# Nanobody design against a DUF559 domain-containing protein

Target, a DUF559 domain-containing protein from Bacteroidota: MNEEQKDPETEKPGYITANPKSYGFIKQMRDHLKDNPTEAEKVLWKYLRRKQTGYKVRRQHIIDDFITDFVCLSKKLVIEIDGKIHLQQKEYDRLRTARLNELGYQVIRFTNEEVLAKPDRIKAKIKEYLDEIEDN

Starting nanobody, numbered sequentially along the chain: QVQLVESGGGLVQAEGSLRLSCLVSGDIFNAFLAGWYRQAPGKQREFVARILQNGSITYADSVRGRFTISKDNSKKTLYLQMGSLQPEDTAVYYCRLLSTDDYWGQGTQVTVSS

In silico complex, binder last:
């Protein structure tokens, strides 16, 4: 029962931003991540849901071939929670950010530790970023 | 530690031009926002121009068409090319980088005489 998709024009915005060639495959992984959030993701979501920044934020949203932790589509801001940066992770993150930038998105990253320690400050910083971006 | 150093300010006649530079130390040139702000005496600091991480550029309405923001990653420098300067552009101009932390330069004075 996973073969049928509804009319693309009436579907959720998720597939609109995705690479159509890979969407079906990536959607399964995204659904798993959405059902299995990390502790930091759960904590931050409590502060971002219901437009608490003043902007709608989505969880585990697909853009191109990427599953983003959070995104505000109206402002094209991607928000990611990463562990401590290591050399190998730094290069991967650079390439991911460059690709998302080519698609018009800004990418900000916080560590798990930052989110868990002071999530209200992280929300305030995210609101600051959102406020700096002109509306499309 | 990231430091920002502005230069290029000075006294210029109305309708003249100046180019401001902001030299950025360290490797945080790909910040979320790089921009210019200004503050005239007795007034609040106001936005002038910014470049976002994705390359998107925005200008304040009062400077659109007269000022051009740019950056040179190899020189770690943010620029503001100011043309058609008017006395109302007189202010201290500040360079800003916004990332996880918010960095500001010391400012450079621009004075436009009639």
């Amino acid at each position: 029962m996973n073969e049928e998709q509804k009319d693309p024009e009436t579907e959720k915005p998720g597939y609109i931003t995705a690479n159509p060639k890979s969407y079906g495959f990536i959607k399964q992984m995204r659904d798993h991540l959405k059902d299995n959030p990390t502790e930091a993701e759960k904590v931050l979501w409590k502060y971002l849901r219901r437009k608490q920044t003043g902007y709608k934020v989505r969880r585990q949203h697909i853009i191109d071939d990427f599953i983003t932790d959070f995104v505000c589509l109206s402002k094209k801001l991607v928000i990611e929670i990463d562990g401590k940066i290591h050399l190998q992770q730094k290069e991967y993150d650079r390439l991911r950010t460059a690709r998302l930038n080519e698609l018009g998105y800004q990418v900000i990253r916080f560590t798990n530790e930052e989110v868990l320690a002071k999530p209200d400050r992280i929300k305030a910083k995210i609101k600051e970023y959102l406020d700096e971006i002109e509306d499309n | 530690q990231v430091q920002l150093v502005e230069s290029g300010g000075g006294l210029v006649q109305a309708e003249g031009s100046l180019r401001l530079s902001c030299l950025v130390s360290g490797d945080i040139f790909n910040a979320f926002l790089a921009g210019w702000y200004r503050q005239a005496p007795g007034k609040q600091r106001e936005f002038v121009a910014r470049i976002l991480q994705n390359g998107s550029i925005t200008y304040a309405d009062s400077v659109r068409g007269r000022f051009t923001i740019s950056k040179d990653n190899s020189k770690k420098t943010l620029y503001l090319q100011m043309g058609s300067l008017q006395p109302e552009d007189t202010a201290v101009y500040y360079c800003r980088l916004l990332s996880t932390d918010d960095y500001w330069g010391q400012g450079t004075q621009v004075t436009v005489s009639s």

All structures and outcomes here are computed predictions, untested by experiment.

## 1. A31S and L52F

I'd call A31S with L52F a predicted winner for binding the target, and it becomes the incumbent. In CDR2, F52 keeps the leucine's contacts with target Q106 and I133 and adds E132, although binder N54 loses a hydrogen bond to Q106. CDR1 position 31 has no stable contact either way. The larger ring may cover this patch better, but its effect is not isolated.

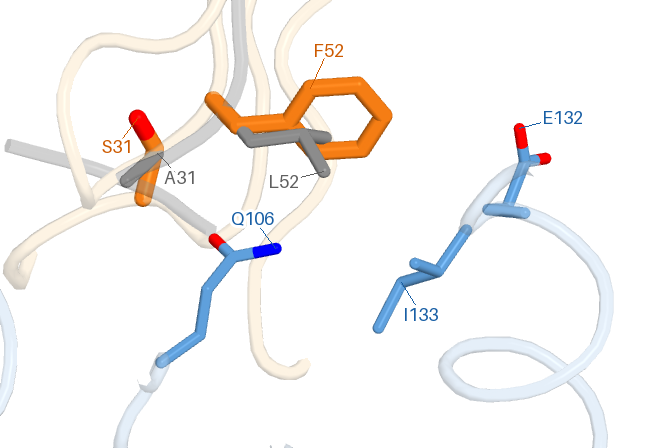
L52F and A31S with target Q106, E132 and I133, showing old side chains in gray, new ones in orange and target residues in blue. Only one of the repeated predictions is pictured each time, with dashes for its possible hydrogen bonds; some don't hold up in repeat predictions, and the text doesn't count them.

## 2. F32L and R50K

Model output for F32L with R50K: improved binding, so both mutations carry forward. CDR1's L32 trades target E132 for I108 while keeping Q106, Y129 and I133, a largely hydrophobic setting that plausibly suits leucine. CDR2's K50 keeps the salt bridge to target E132 and adds a hydrogen bond to its backbone, but gives up the bridge to E134. Binder N54 recovers its lost bond. Either mutation could be responsible.

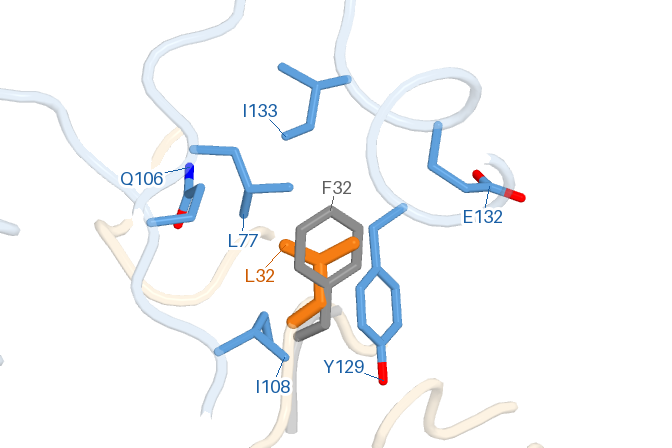
F32L among target L77, Q106, I108, Y129, E132 and I133.

## 3. D102T

The D102T mutant should bind about as well as the incumbent, which stays. This CDR3 aspartate sits near the like-charged target E128, whereas threonine only grazes K125 and E128. Removing the apparent repulsion brings no benefit, suggesting it costs little.

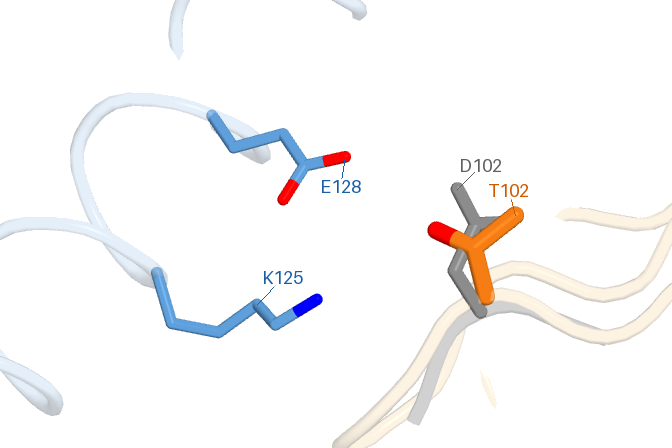
D102T beside target K125 and E128.

## 4. L33A

Per the model, L33A severely impairs recognition of the target and is dropped. CDR1's L33 rests against target E132, and with alanine the complex can no longer be placed reliably. Leucine's bulk may support that glutamate or the surrounding binder loops.

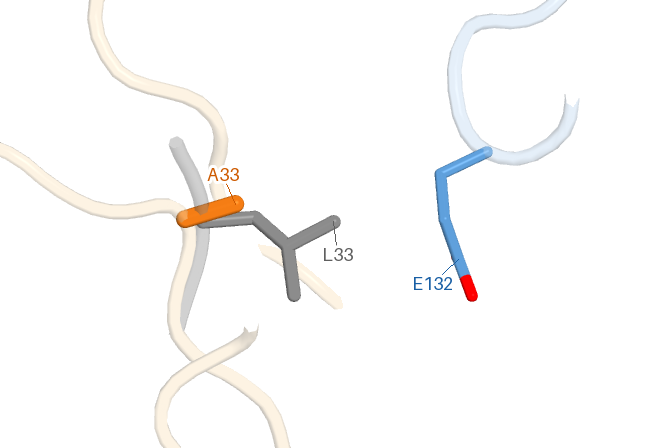
L33A near target E132, with the variant laid onto the earlier design's pose.

## 5. N54H and T58R

I'd call N54H with T58R a predicted loser, so the incumbent stands. In CDR2, N54 hydrogen-bonds to target Q106 and the G104 backbone; histidine stays in contact but loses those bonds. R58 adds a salt bridge to target E134, and binder F29 picks up target R94. The lost bonds may outweigh these gains.

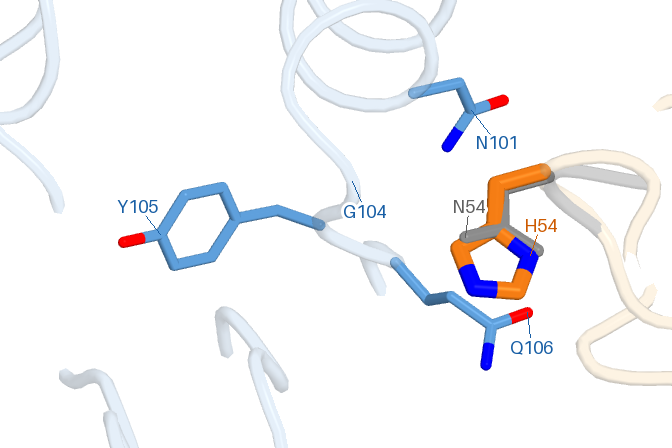
N54H with target N101, G104, Y105 and Q106.

## 6. S99W and D102K

Model output for S99W with D102K: heavily impaired binding, and neither is kept. No reliable pose emerges. CDR3's S99 normally hydrogen-bonds through its backbone to target Y129, where tryptophan may be too bulky. Lysine at 102 could in principle complement target E128, but its separate effect is unknown.

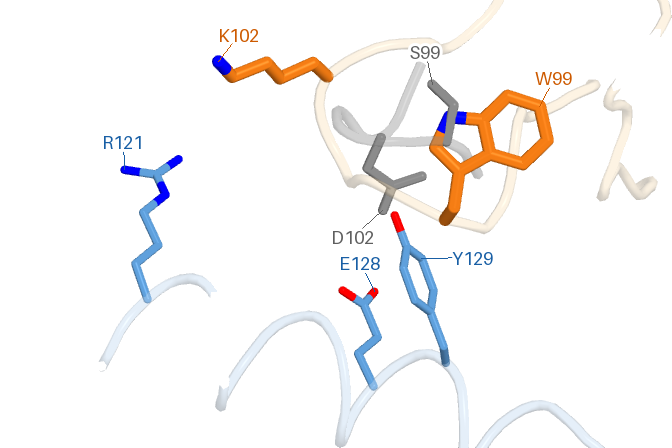
S99W and D102K near target R121, E128 and Y129, with the variant laid onto the earlier design's pose.

## 7. F52G and N54V

The F52G/N54V mutant should bind far less avidly than the incumbent and is discarded. Its placement on the target is uncertain. Glycine removes the ring lying against target Q106, E132 and I133, while valine lacks asparagine's hydrogen-bonding amide. Either loss could undermine CDR2.

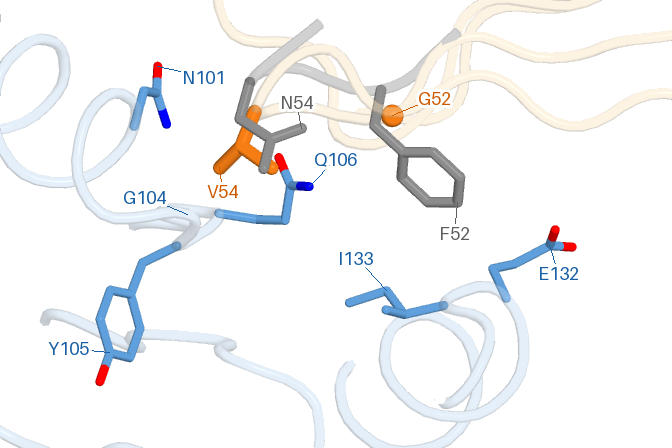
N54V and F52G near target N101, G104, Q106, E132 and I133, with the variant laid onto the earlier design's pose.

## 8. D101E

Per the model, D101E probably leaves recognition intact, and the incumbent is unchanged. The CDR3 aspartate only brushes target K125, while the longer glutamate reaches a salt bridge with R121. Such a pair may be worth little at the edge of an interface, where water competes for both charges.

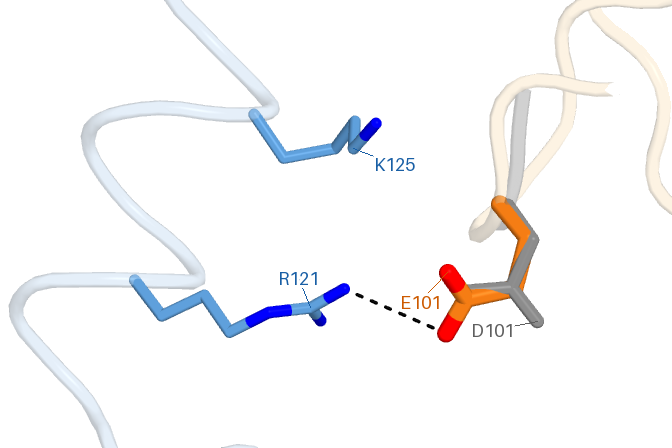
D101E with target R121 and K125.

## 9. F29W and D101S

I'd call F29W with D101S neutral for predicted binding, and neither carries forward. CDR1's F29 has no persistent contact here, and tryptophan just skims target R94. Binder S101 touches target K125 as lightly as the aspartate does. Both positions appear peripheral in this pose.

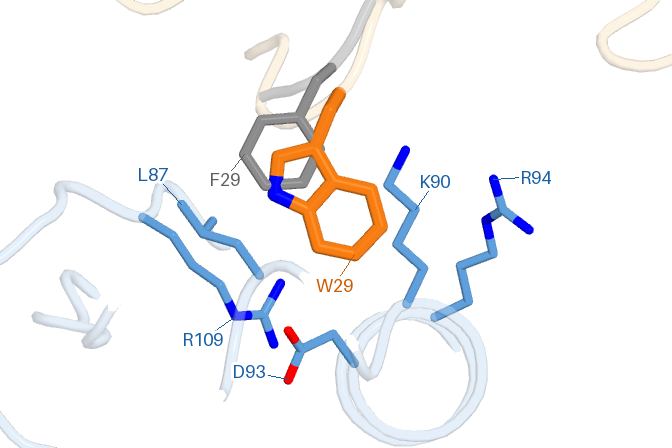
F29W near target K90, D93, R94 and R109.

## 10. Q53E and S99T

Model output for Q53E with S99T: greatly impaired binding, so the pair is rejected. The model finds no dependable pose. CDR2's Q53 hydrogen-bonds to target N101, Q106 and the V107 backbone. Glutamate replaces its side-chain donor with a negative charge, a plausible cause, though threonine's branch could also disturb the bond between binder position 99 and target Y129.

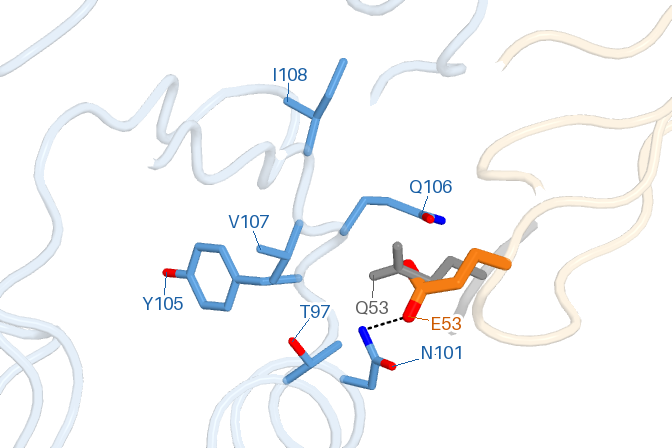
Q53E with target T97, N101, Q106 and V107.

## 11. T58Y

The T58Y mutant should bind much as the incumbent does, and it is not adopted. Tyrosine lies against target E134, as threonine does. Binder K50 gains a salt bridge to E134, while binder T100 loses its backbone hydrogen bond to target Y129. These shifts may cancel or simply matter little.

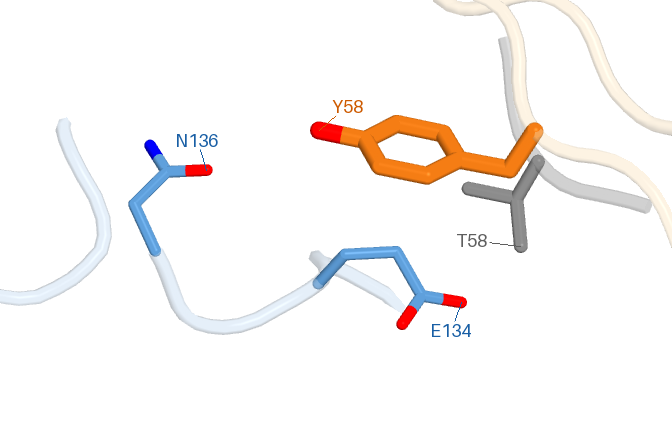
T58Y beside target E134 and N136.

## 12. K50D and T100W

Per the model, K50D with T100W sharply impairs recognition, and the incumbent remains. There is no trustworthy pose. Aspartate puts a negative charge where binder K50 pairs with target E132, which is likely repulsive. Tryptophan may also crowd CDR3 where the T100 backbone bonds to target Y129.

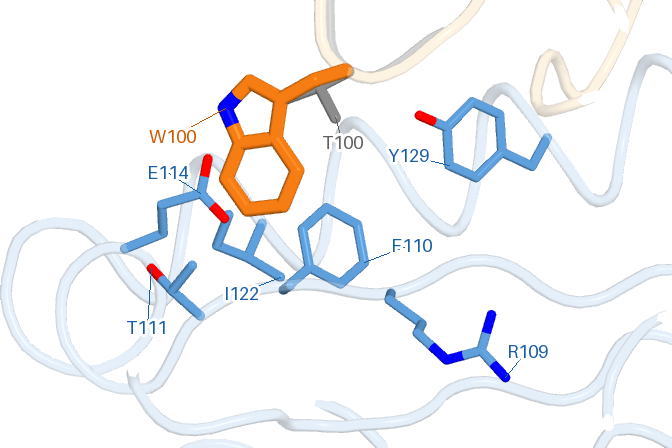
T100W near target R109, F110, E114 and Y129, with the variant laid onto the earlier design's pose.

## 13. T58D and S99G

I'd call T58D with S99G neutral in predicted affinity, so neither is retained. Binder D58 loses contact with target E134, perhaps through repulsion, and binder L32 slips off target I108. G99 preserves the backbone hydrogen bond to target Y129, suggesting that the serine side chain is dispensable.

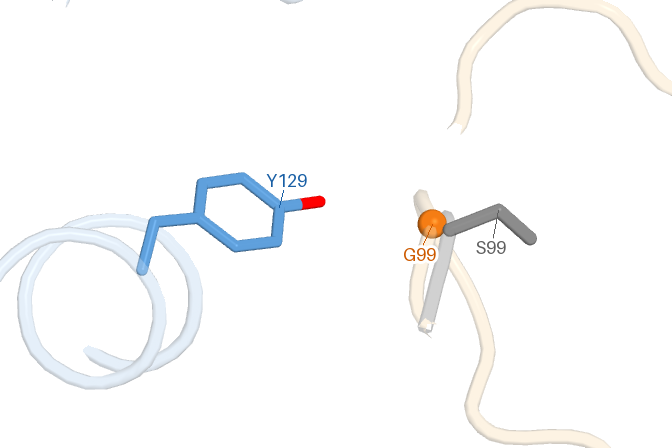
S99G beside target Y129.

## 14. A34L

Model output for A34L: improved binding, making this the new incumbent. Neither residue at this CDR1 position makes lasting contact with the target. However, binder F29 now settles against target D93, R94 and T97, while binder T100 loses its backbone bond to Y129. I infer that leucine fills space within the nanobody and repositions CDR1.

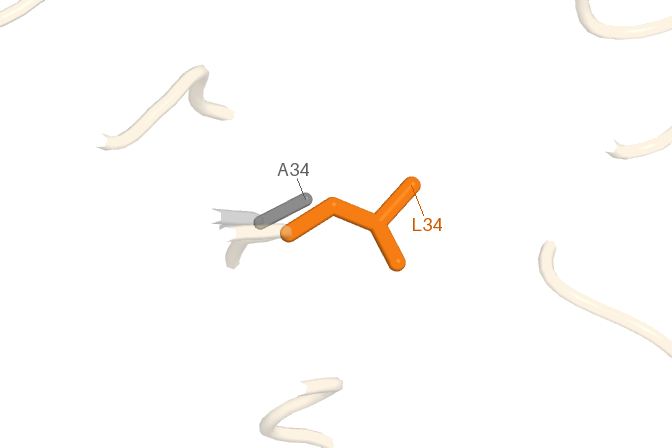
A34L, with no target residue close enough to be drawn.

## 15. D27E and F29V

The D27E/F29V mutant should bind less avidly than the incumbent and is set aside. In CDR1, valine loses F29's contacts with target D93, R94, T97 and R109, and E27 loses a faint contact with K90. Binder N30 gains target I108, and binder T100 trades packing against F110 for backbone bonds to K125 and Y129. The missing ring seems the likelier cause.

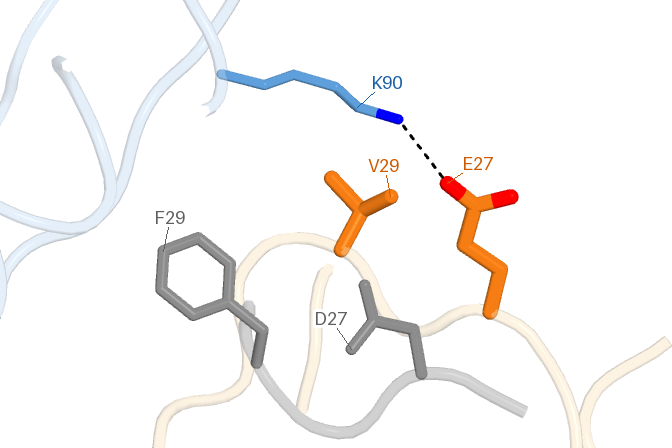
F29V and D27E near target K90, with the old binder laid onto the new pose.

## 16. L32I and L98K

Per the model, L32I with L98K strongly impairs recognition, and both are dropped. Binder I32 keeps target I108 and Y129 but loses Q106 and I133. CDR3's K98 bridges to target E128 and stays against Y129, but loses E132. Elsewhere, binder T100 and D101 gain polar contacts, while F29 and N54 lose some of theirs with the target. New charge pairs apparently cannot replace the fit of the leucines.

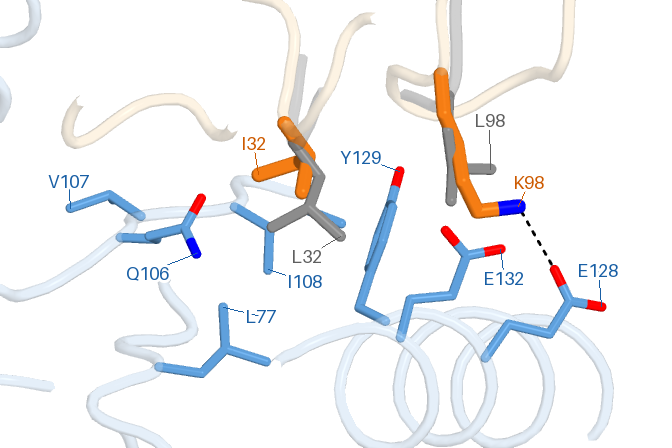
L32I and L98K among target Q106, I108, E128, Y129 and E132.

## 17. S31F and N54S

I'd call S31F with N54S a predicted loser, leaving the incumbent in place. Like serine, binder F31 only grazes target I108. The shorter S54 keeps its hydrogen bonds to target Q106 but loses the one to the G104 backbone. Binder F29 also leaves target D93, R94 and T97, despite new contacts from binder N30 and T100. Either loop could account for the decline.

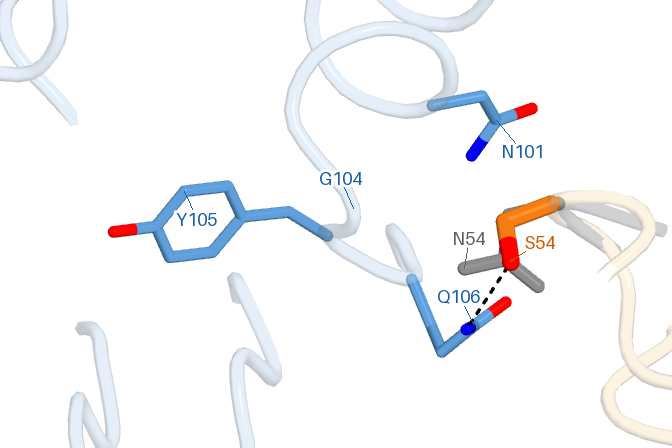
N54S with target N101, G104, Y105 and Q106.

## What the predictions favor

The best design is candidate 14, carrying A31S, F32L, A34L, R50K and L52F. It has a confidently modelled interface and is predicted to bind far better than the starting nanobody.

Final sequence: QVQLVESGGGLVQAEGSLRLSCLVSGDIFNSLLLGWYRQAPGKQREFVAKIFQNGSITYADSVRGRFTISKDNSKKTLYLQMGSLQPEDTAVYYCRLLSTDDYWGQGTQVTVSS

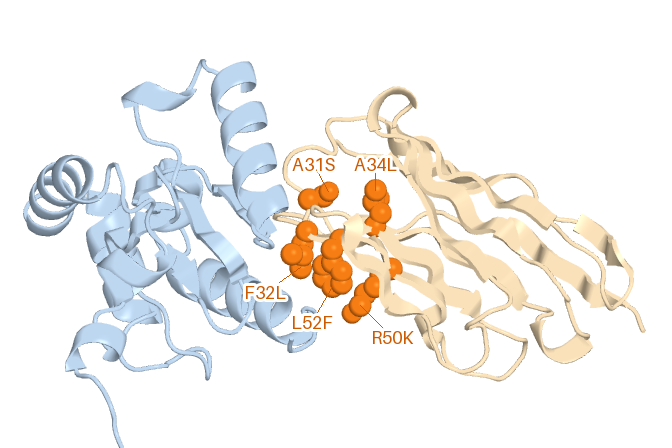
The final complex, with the target pale blue, the binder pale orange and side chains that differ from the start as orange spheres.

The predictions favor close hydrophobic packing around target Q106, I108, Y129, E132 and I133, supplied by binder L32, L33, F52 and L98. Leucine at binder position 34 appears to help indirectly, bringing the aromatic F29 against the target helix bearing D93, R94 and T97.

Along target N101 to V107, the favored partners are the neutral amides of binder Q53 and N54, which can both donate and accept hydrogen bonds. The acidic target E128 and E132 are met by positive side chains, with binder K50 pairing with E132 and the unvaried R96 with both. Binder position 99 bonds to target Y129 through its backbone and tolerates glycine as well as serine.

The predictions argue most directly against shrinking binder L33. Paired mutations also caution against small residues at binder positions 29 and 52, acids at 50 and 53, replacing N54, isoleucine at 32, lysine at 98 and tryptophan at 99 or 100. Binder positions 58, 101 and 102 accept some variation, but adding salt bridges or relieving repulsion there brings no predicted gain in these candidates.